User: The target is an ABM domain-containing protein from Actinomycetota: MFMDKVTTTRDAAEDVWRESRLLDDPPDSLLALLSWEEDGQVTTVSVWESAADRGQVAADRMLPLFERGVLGERHGSPHPVETVRIYLRP
The starting binder is a nanobody, numbered sequentially along its chain: EVQLVESGGGQVETGGSLRLSCQASGSISNIDFMAWFRQRPGKEREFVATIVIATGSTTYGSSVKGRFTISRDNAKSTVYLQMNSLKPEDTAVYYCYADQFFYNSWGQGTQVTVSS

Computed backbone of the complex, before any changes:
């Protein structure tokens, strides 16, 4: 499994979610997405089957947005994740 | 932060070849894909090629397919664009791009000029 943690502004997070359709049409490889706000920023944790699966979803969904001029520059702050242990109840 | 530095641009005659390089540095462990874009004189920036970093999967713009090849060297954090059979319409500033879903980065560009 691969876990990503990033902090953005609220507007930036909502733009990415809306345009990538991660919530409206979640890919099978996206196992979990958690998001919360504190101190005026939004932190998003996403869990994927693999880094390769996330990479392919990003290429498939984010690249066409650039071709259409949607989303523009994104300035999220990634956070290191060293150990991944996840339990999801069925 | 990700910094992207392009190199390898220059002037070449029609039918010639060039190889562009883009070296990434900084917070590079979570880059999902890298790409090349170009901006031809008087035109908008347009997609050239992309590579998924973890898999090596590639996609090309229709005007360059069969002539250009994108590749990666993950040990050097570098992506290449091999440009063959160059035409005057390939004259542009070529930009390297990296995407991490919530974060993306552009290089400053490298000029490619293809003379008749």
């Amino acid at each position: 499994m691969f876990m990503d943690k990033v902090t953005t502004t609220r507007d930036a997070a909502e733009d990415v979610w809306r345009e990538s359709r991660l919530l409206d049409d979640p890919p099978d490889s996206l196992l979990a997405l958690l998001s919360w706000e504190e101190d005026g920023q939004v932190t998003t944790v996403s869990v994927w089957e693999s880094a390769a699966d996330r990479g392919q979803v990003a290429a498939d969904r984010m690249l066409p947005l650039f071709e259409r001029g949607v989303l523009g520059e994104r300035h999220g702050s990634p956070h290191p994740v060293e150990t991944v242990r996840i339990y999801l109840r069925p | 932060e990700v910094q992207l530095v392009e190199s390898g641009g220059g002037q070449v005659e029609t039918g010639g070849s060039l190889r562009l390089s883009c070296q990434a540095s900084g917070s590079i462990s979570n880059i999902d894909f890298m790409a090349w874009f170009r901006q031809r004189p008087g035109k908008e920036r347009e997609f050239v090629a992309t590579i998924v970093i973890a898999t090596g999967s590639t996609t090309y713009g229709s005007s360059v397919k069969g002539r250009f090849t994108i590749s990666r060297d993950n040990a050097k954090s570098t992506v290449y664009l091999q440009m063959n059979s160059l035409k005057p319409e390939d004259t542009a500033v070529y930009y390297c791009y990296a995407d991490q879903f919530f974060y993306n980065s552009w290089g400053q560009g490298t000029q490619v000029t293809v003379s008749s």
Where does it sit?

Model: Its CDR1, CDR2 and framework cover the target's helical stretch from A52 to E67, while CDR3 reaches target V6, V16 and the loop around R74. All structures and binding changes here are computed, with no measurement to confirm them.

User: Does D32→F/V52→I/N104→D, spanning all three CDRs, give stronger binding than the start?

Model: No, predicted binding is far weaker, and the variant cannot be placed reliably. Originally, binder D32 forms a salt bridge with target R54, binder V52 touches target G55 and Q56, and binder N104 hydrogen-bonds to the target backbone at G72 and R74. No single swap can be blamed.

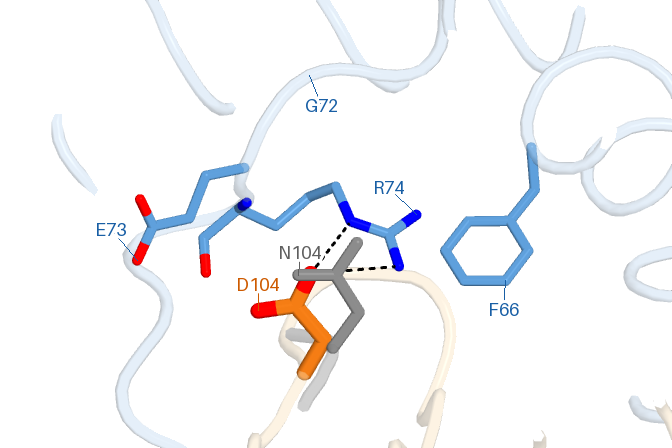
N104→D near target G72, E73 and R74, with the old side chain gray, the new one orange and target residues blue. The close-ups each come from a single predicted structure, whose polar contacts are dashed; the text follows the consensus of the predictions, so the two can differ.

User: Would D32→I disrupt binding?

Model: Yes, it weakens predicted binding. Isoleucine still lies against target R54, G55 and A58 but cannot form the salt bridge, and the binder's F33 loses helix contacts. The charge probably matters.

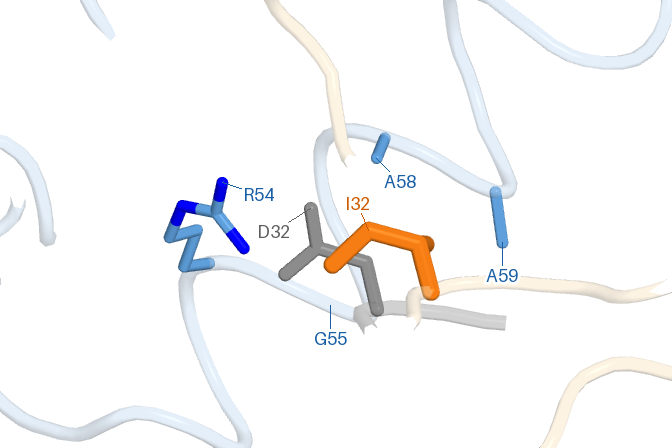
D32→I beside target R54, G55 and A58.

User: Does D32→W improve complementarity?

Model: No, modelled binding worsens sharply, and no dependable pose emerges. Tryptophan removes the charge and may be too bulky beside the target helix.

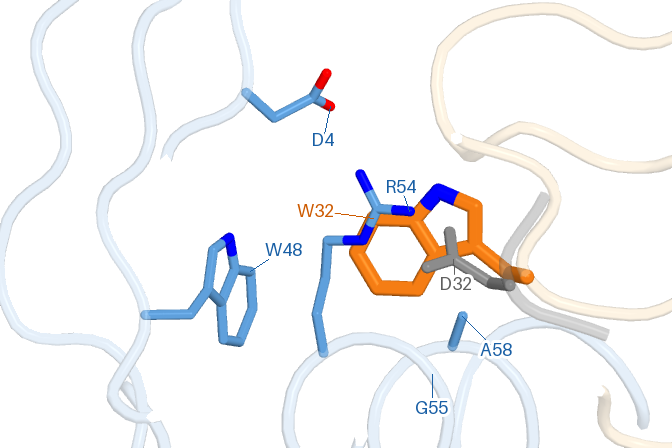
D32→W with target D4, W48 and R54.

User: Does S57→L in CDR2 make the binder stick better?

Model: No, predicted binding stays roughly level. Serine only grazes target Q56, and leucine finds no lasting partner, suggesting a peripheral position. The starting design stays.

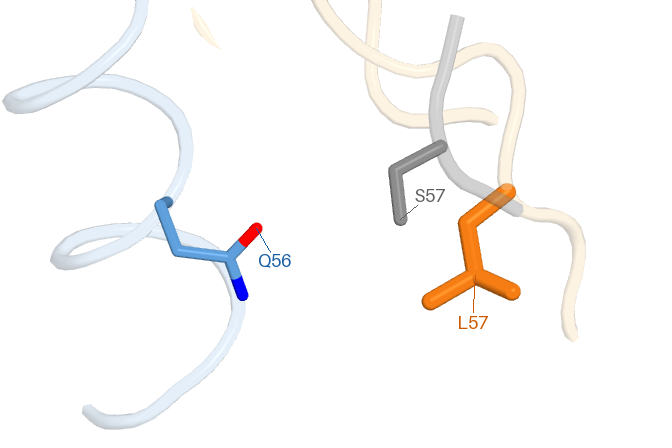
S57→L near target Q56.

User: Can I31→L/V52→I/Y103→V out-bind the start?

Model: Yes, it is predicted to, and it becomes the best design so far. Binder residue 31, in CDR1, makes no stable contact either way. The longer I52 adds target A59 to G55 and Q56, while V103 in CDR3 keeps target G76 but loses H75. Fuller helix coverage may help, though the swaps are not separated.

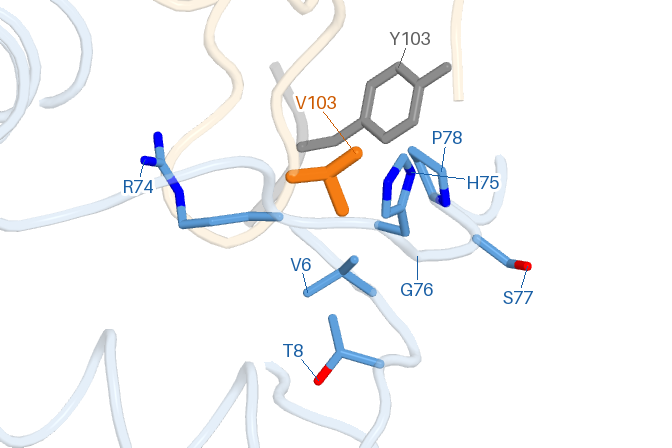
Y103→V near target H75 and G76.

User: Does V103→Y/N104→R bring stronger binding than that design?

Model: No, predicted binding weakens. The pose shifts, with binder Y103 touching more of the target. Binder R104 pairs with target E19 but sits near the equally positive target R74, which loses its salt bridge to binder D99. That may outweigh the added contacts.

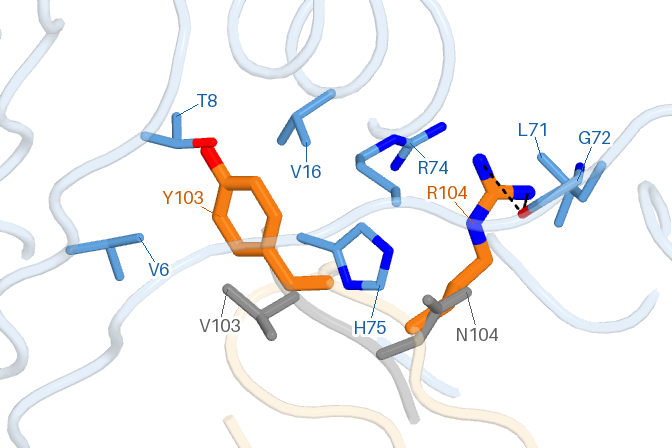
V103→Y/N104→R with target V6, L71 and R74.

User: Would D32→Y/I52→H disrupt binding?

Model: Yes, predicted binding drops steeply, with no trustworthy placement. The swaps replace the acid facing target R54 and the hydrophobic side chain facing target A59. Every aromatic tried at 32 accompanies such a drop, although histidine may contribute here.

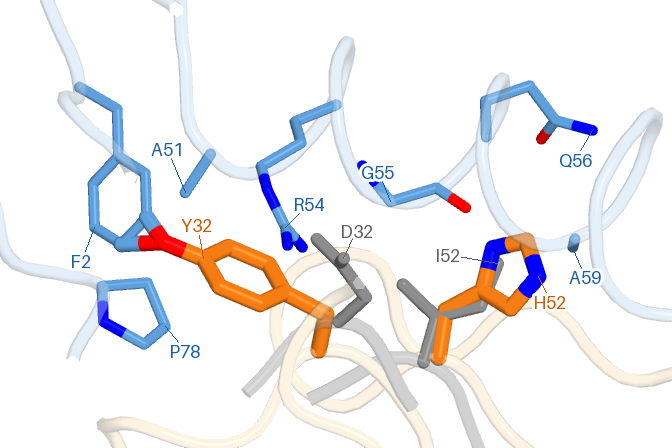
D32→Y/I52→H near target R54, Q56 and A59.

User: Does D32→E improve complementarity?

Model: No, computed binding worsens. Glutamate keeps the salt bridge to target R54, but its longer reach brings it near the negative target D4. Length seems to matter as well as charge.

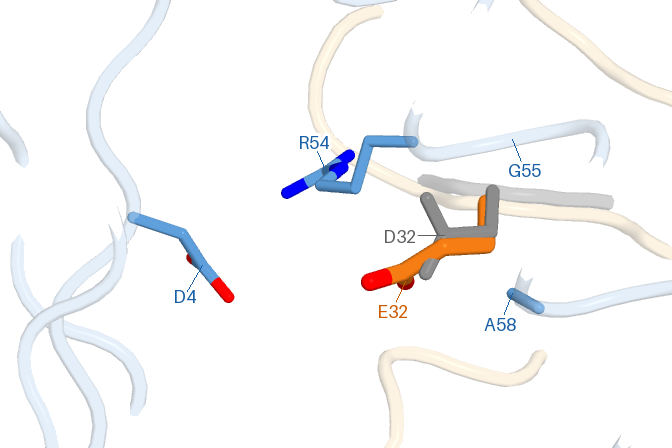
D32→E with target D4 and R54.

User: Does D99→M/F102→E in CDR3 make the binder stick better?

Model: No, predicted binding is much worse. Methionine trades the salt bridge with target R74 for contact with target M62 and F66. Glutamate puts a charge against hydrophobic target V6 and V16, and loses phenylalanine's contacts with target W17, L22 and T44. Either could be costly.

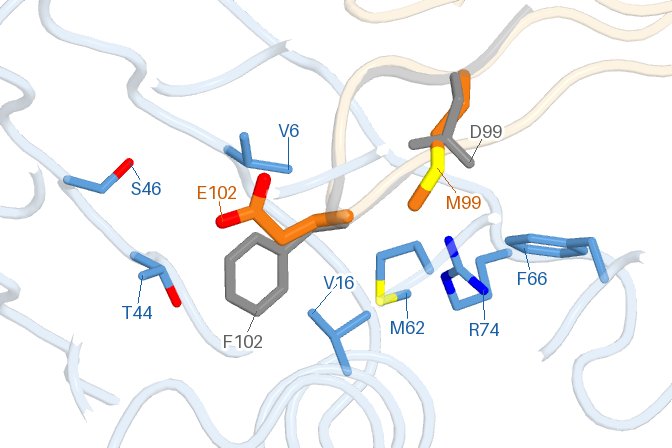
D99→M/F102→E with target V6, V16, M62 and R74.

User: Can L31→Y out-bind the best design so far?

Model: Yes, in the prediction it can, and it is carried forward. Leucine has no steady partner, and tyrosine only brushes target R54. Elsewhere, binder F37 and R45 gain target L71 while other contacts disappear. The effect may be indirect, since the contacts don't clearly explain it.

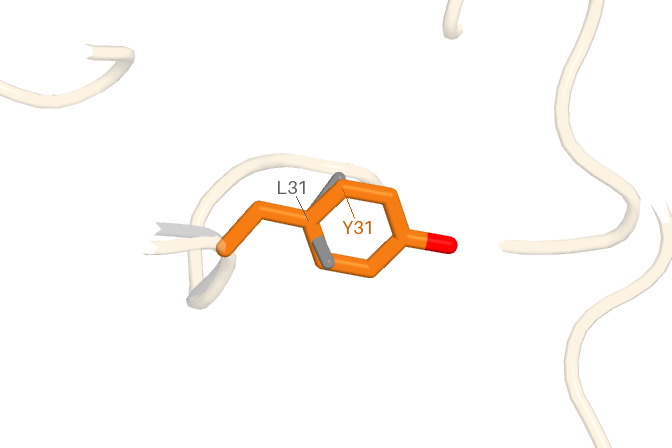
L31→Y, with no target residue close enough to draw.

User: Does D99→W bring stronger binding?

Model: No, expected binding falls a long way. Tryptophan rests against target M62 and R74 but gives up the salt bridge. As with methionine, hydrophobic contact appears a poor substitute for pairing with that arginine.

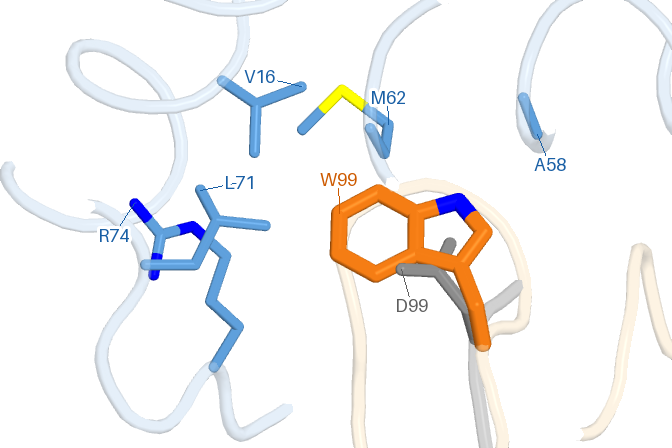
D99→W beside target M62 and R74.

User: Would F102→Y/V103→Y disrupt binding?

Model: No, it enhances predicted binding and becomes the best design so far. The pose shifts. Binder F102 had been lying toward target S20, L22 and M62; Y102 sits against target V6, T8, V16 and W17, hydrogen-bonding to W17 and, backbone to backbone, to G76. Binder Y103 keeps target H75 and G76 but leaves V6. A ring with a polar tip plausibly suits the site at 102, though neither swap is tested alone.

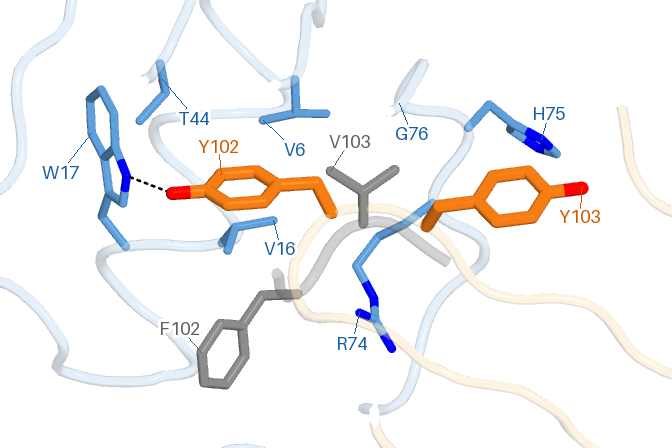
F102→Y/V103→Y with target V6, W17, H75 and G76.

User: Does F33→G in CDR1 improve complementarity?

Model: No, modelled binding worsens greatly. Phenylalanine covers target A58, A59, M62 and L63. Glycine loses them all, probably leaving a gap over this hydrophobic helix face.

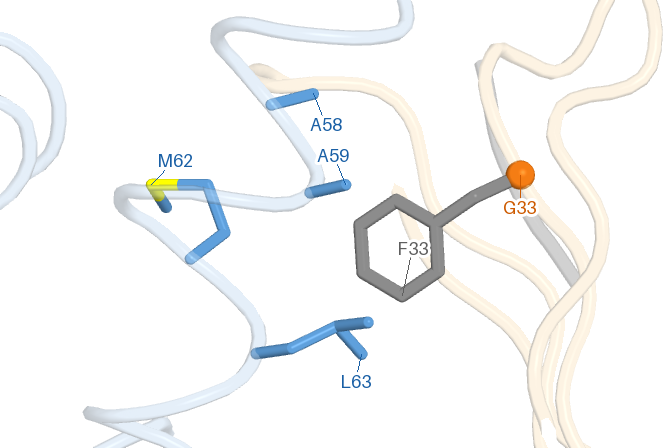
F33→G facing target A58, A59, M62 and L63.

User: Does F101→W/Y102→R in CDR3 make the binder stick better?

Model: No, predicted binding is far worse. Binder W101 keeps phenylalanine's contacts, including target L22, W48 and M62, and adds V16 and R61. Binder R102 hydrogen-bonds to target T8 and T44 instead of W17 and G76. Crowding or a partly buried charge could be responsible, but the contacts don't settle it.

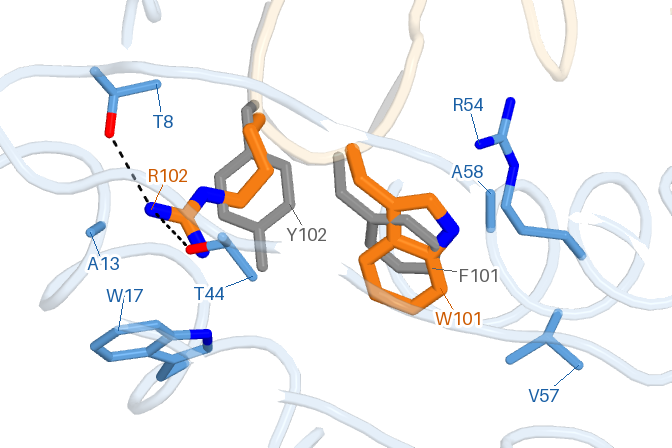
F101→W/Y102→R with target T8, W17, T44 and R54.

User: Can I52→P out-bind the best design so far?

Model: No, it is predicted to fall short. Proline only skims target G55, Q56 and A59, which isoleucine covers, and binder A54 loses target A51. Proline probably lacks the reach and may alter CDR2's shape.

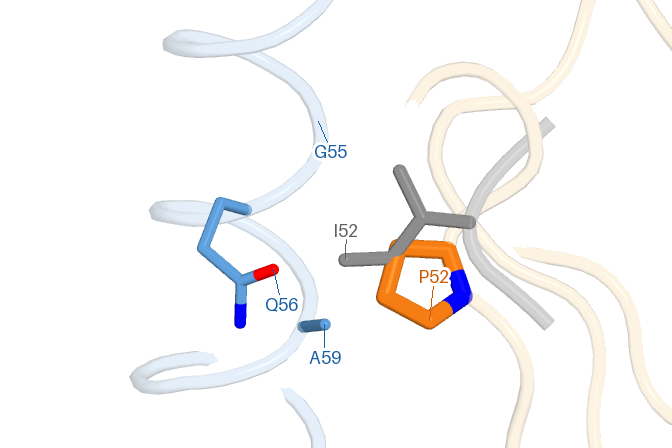
I52→P near target G55, Q56 and A59.

User: Does Y97→R in CDR3 bring stronger binding?

Model: No, computed binding weakens. Tyrosine touches target L71 and hydrogen-bonds to target R74. Arginine instead meets target F66 and pairs with E73, but it places positive charge near R74, and repulsion may outweigh the new salt bridge.

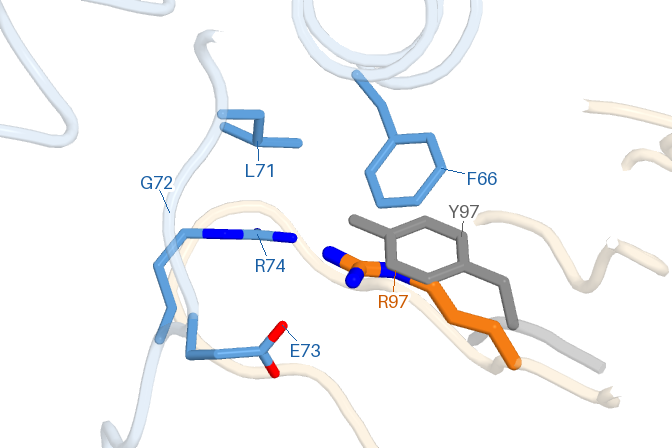
Y97→R with target L71, E73 and R74.

User: Which design comes out best overall?

Model: The F102→Y/V103→Y variant, which differs from the start by I31→Y/V52→I/F102→Y. It is predicted to bind far better than the start, with a confidently modelled interface: EVQLVESGGGQVETGGSLRLSCQASGSISNYDFMAWFRQRPGKEREFVATIIIATGSTTYGSSVKGRFTISRDNAKSTVYLQMNSLKPEDTAVYYCYADQFYYNSWGQGTQVTVSS

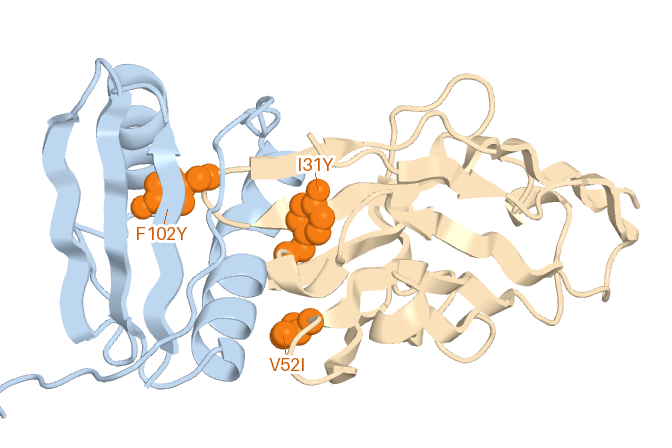
The final complex, with the target pale blue, the binder pale orange and side chains that differ from the start as orange spheres.

User: What does this target want from a binder?

Model: The predictions favor acids facing its arginines: binder D32 for target R54, where even glutamate does worse, and binder D99 for target R74. They favor hydrophobic cover for the target helix from binder F33 and I52, with framework F37, F47 and W106 over target L63 and F66.

In the binder's CDR3, the favored design has F101 among target L22, W48 and M62, Y102 against target V16 and W17, and neutral hydrogen-bonding Y97 and N104 at target R74. Tyrosine at binder position 31 helps for unclear reasons.

The predictions argue against bulk at binder position 32, losing either aspartate, shrinking 33 or 52, and adding positive charge near target R74. Charged side chains at 102 also look unfavorable, though they appear only alongside other swaps.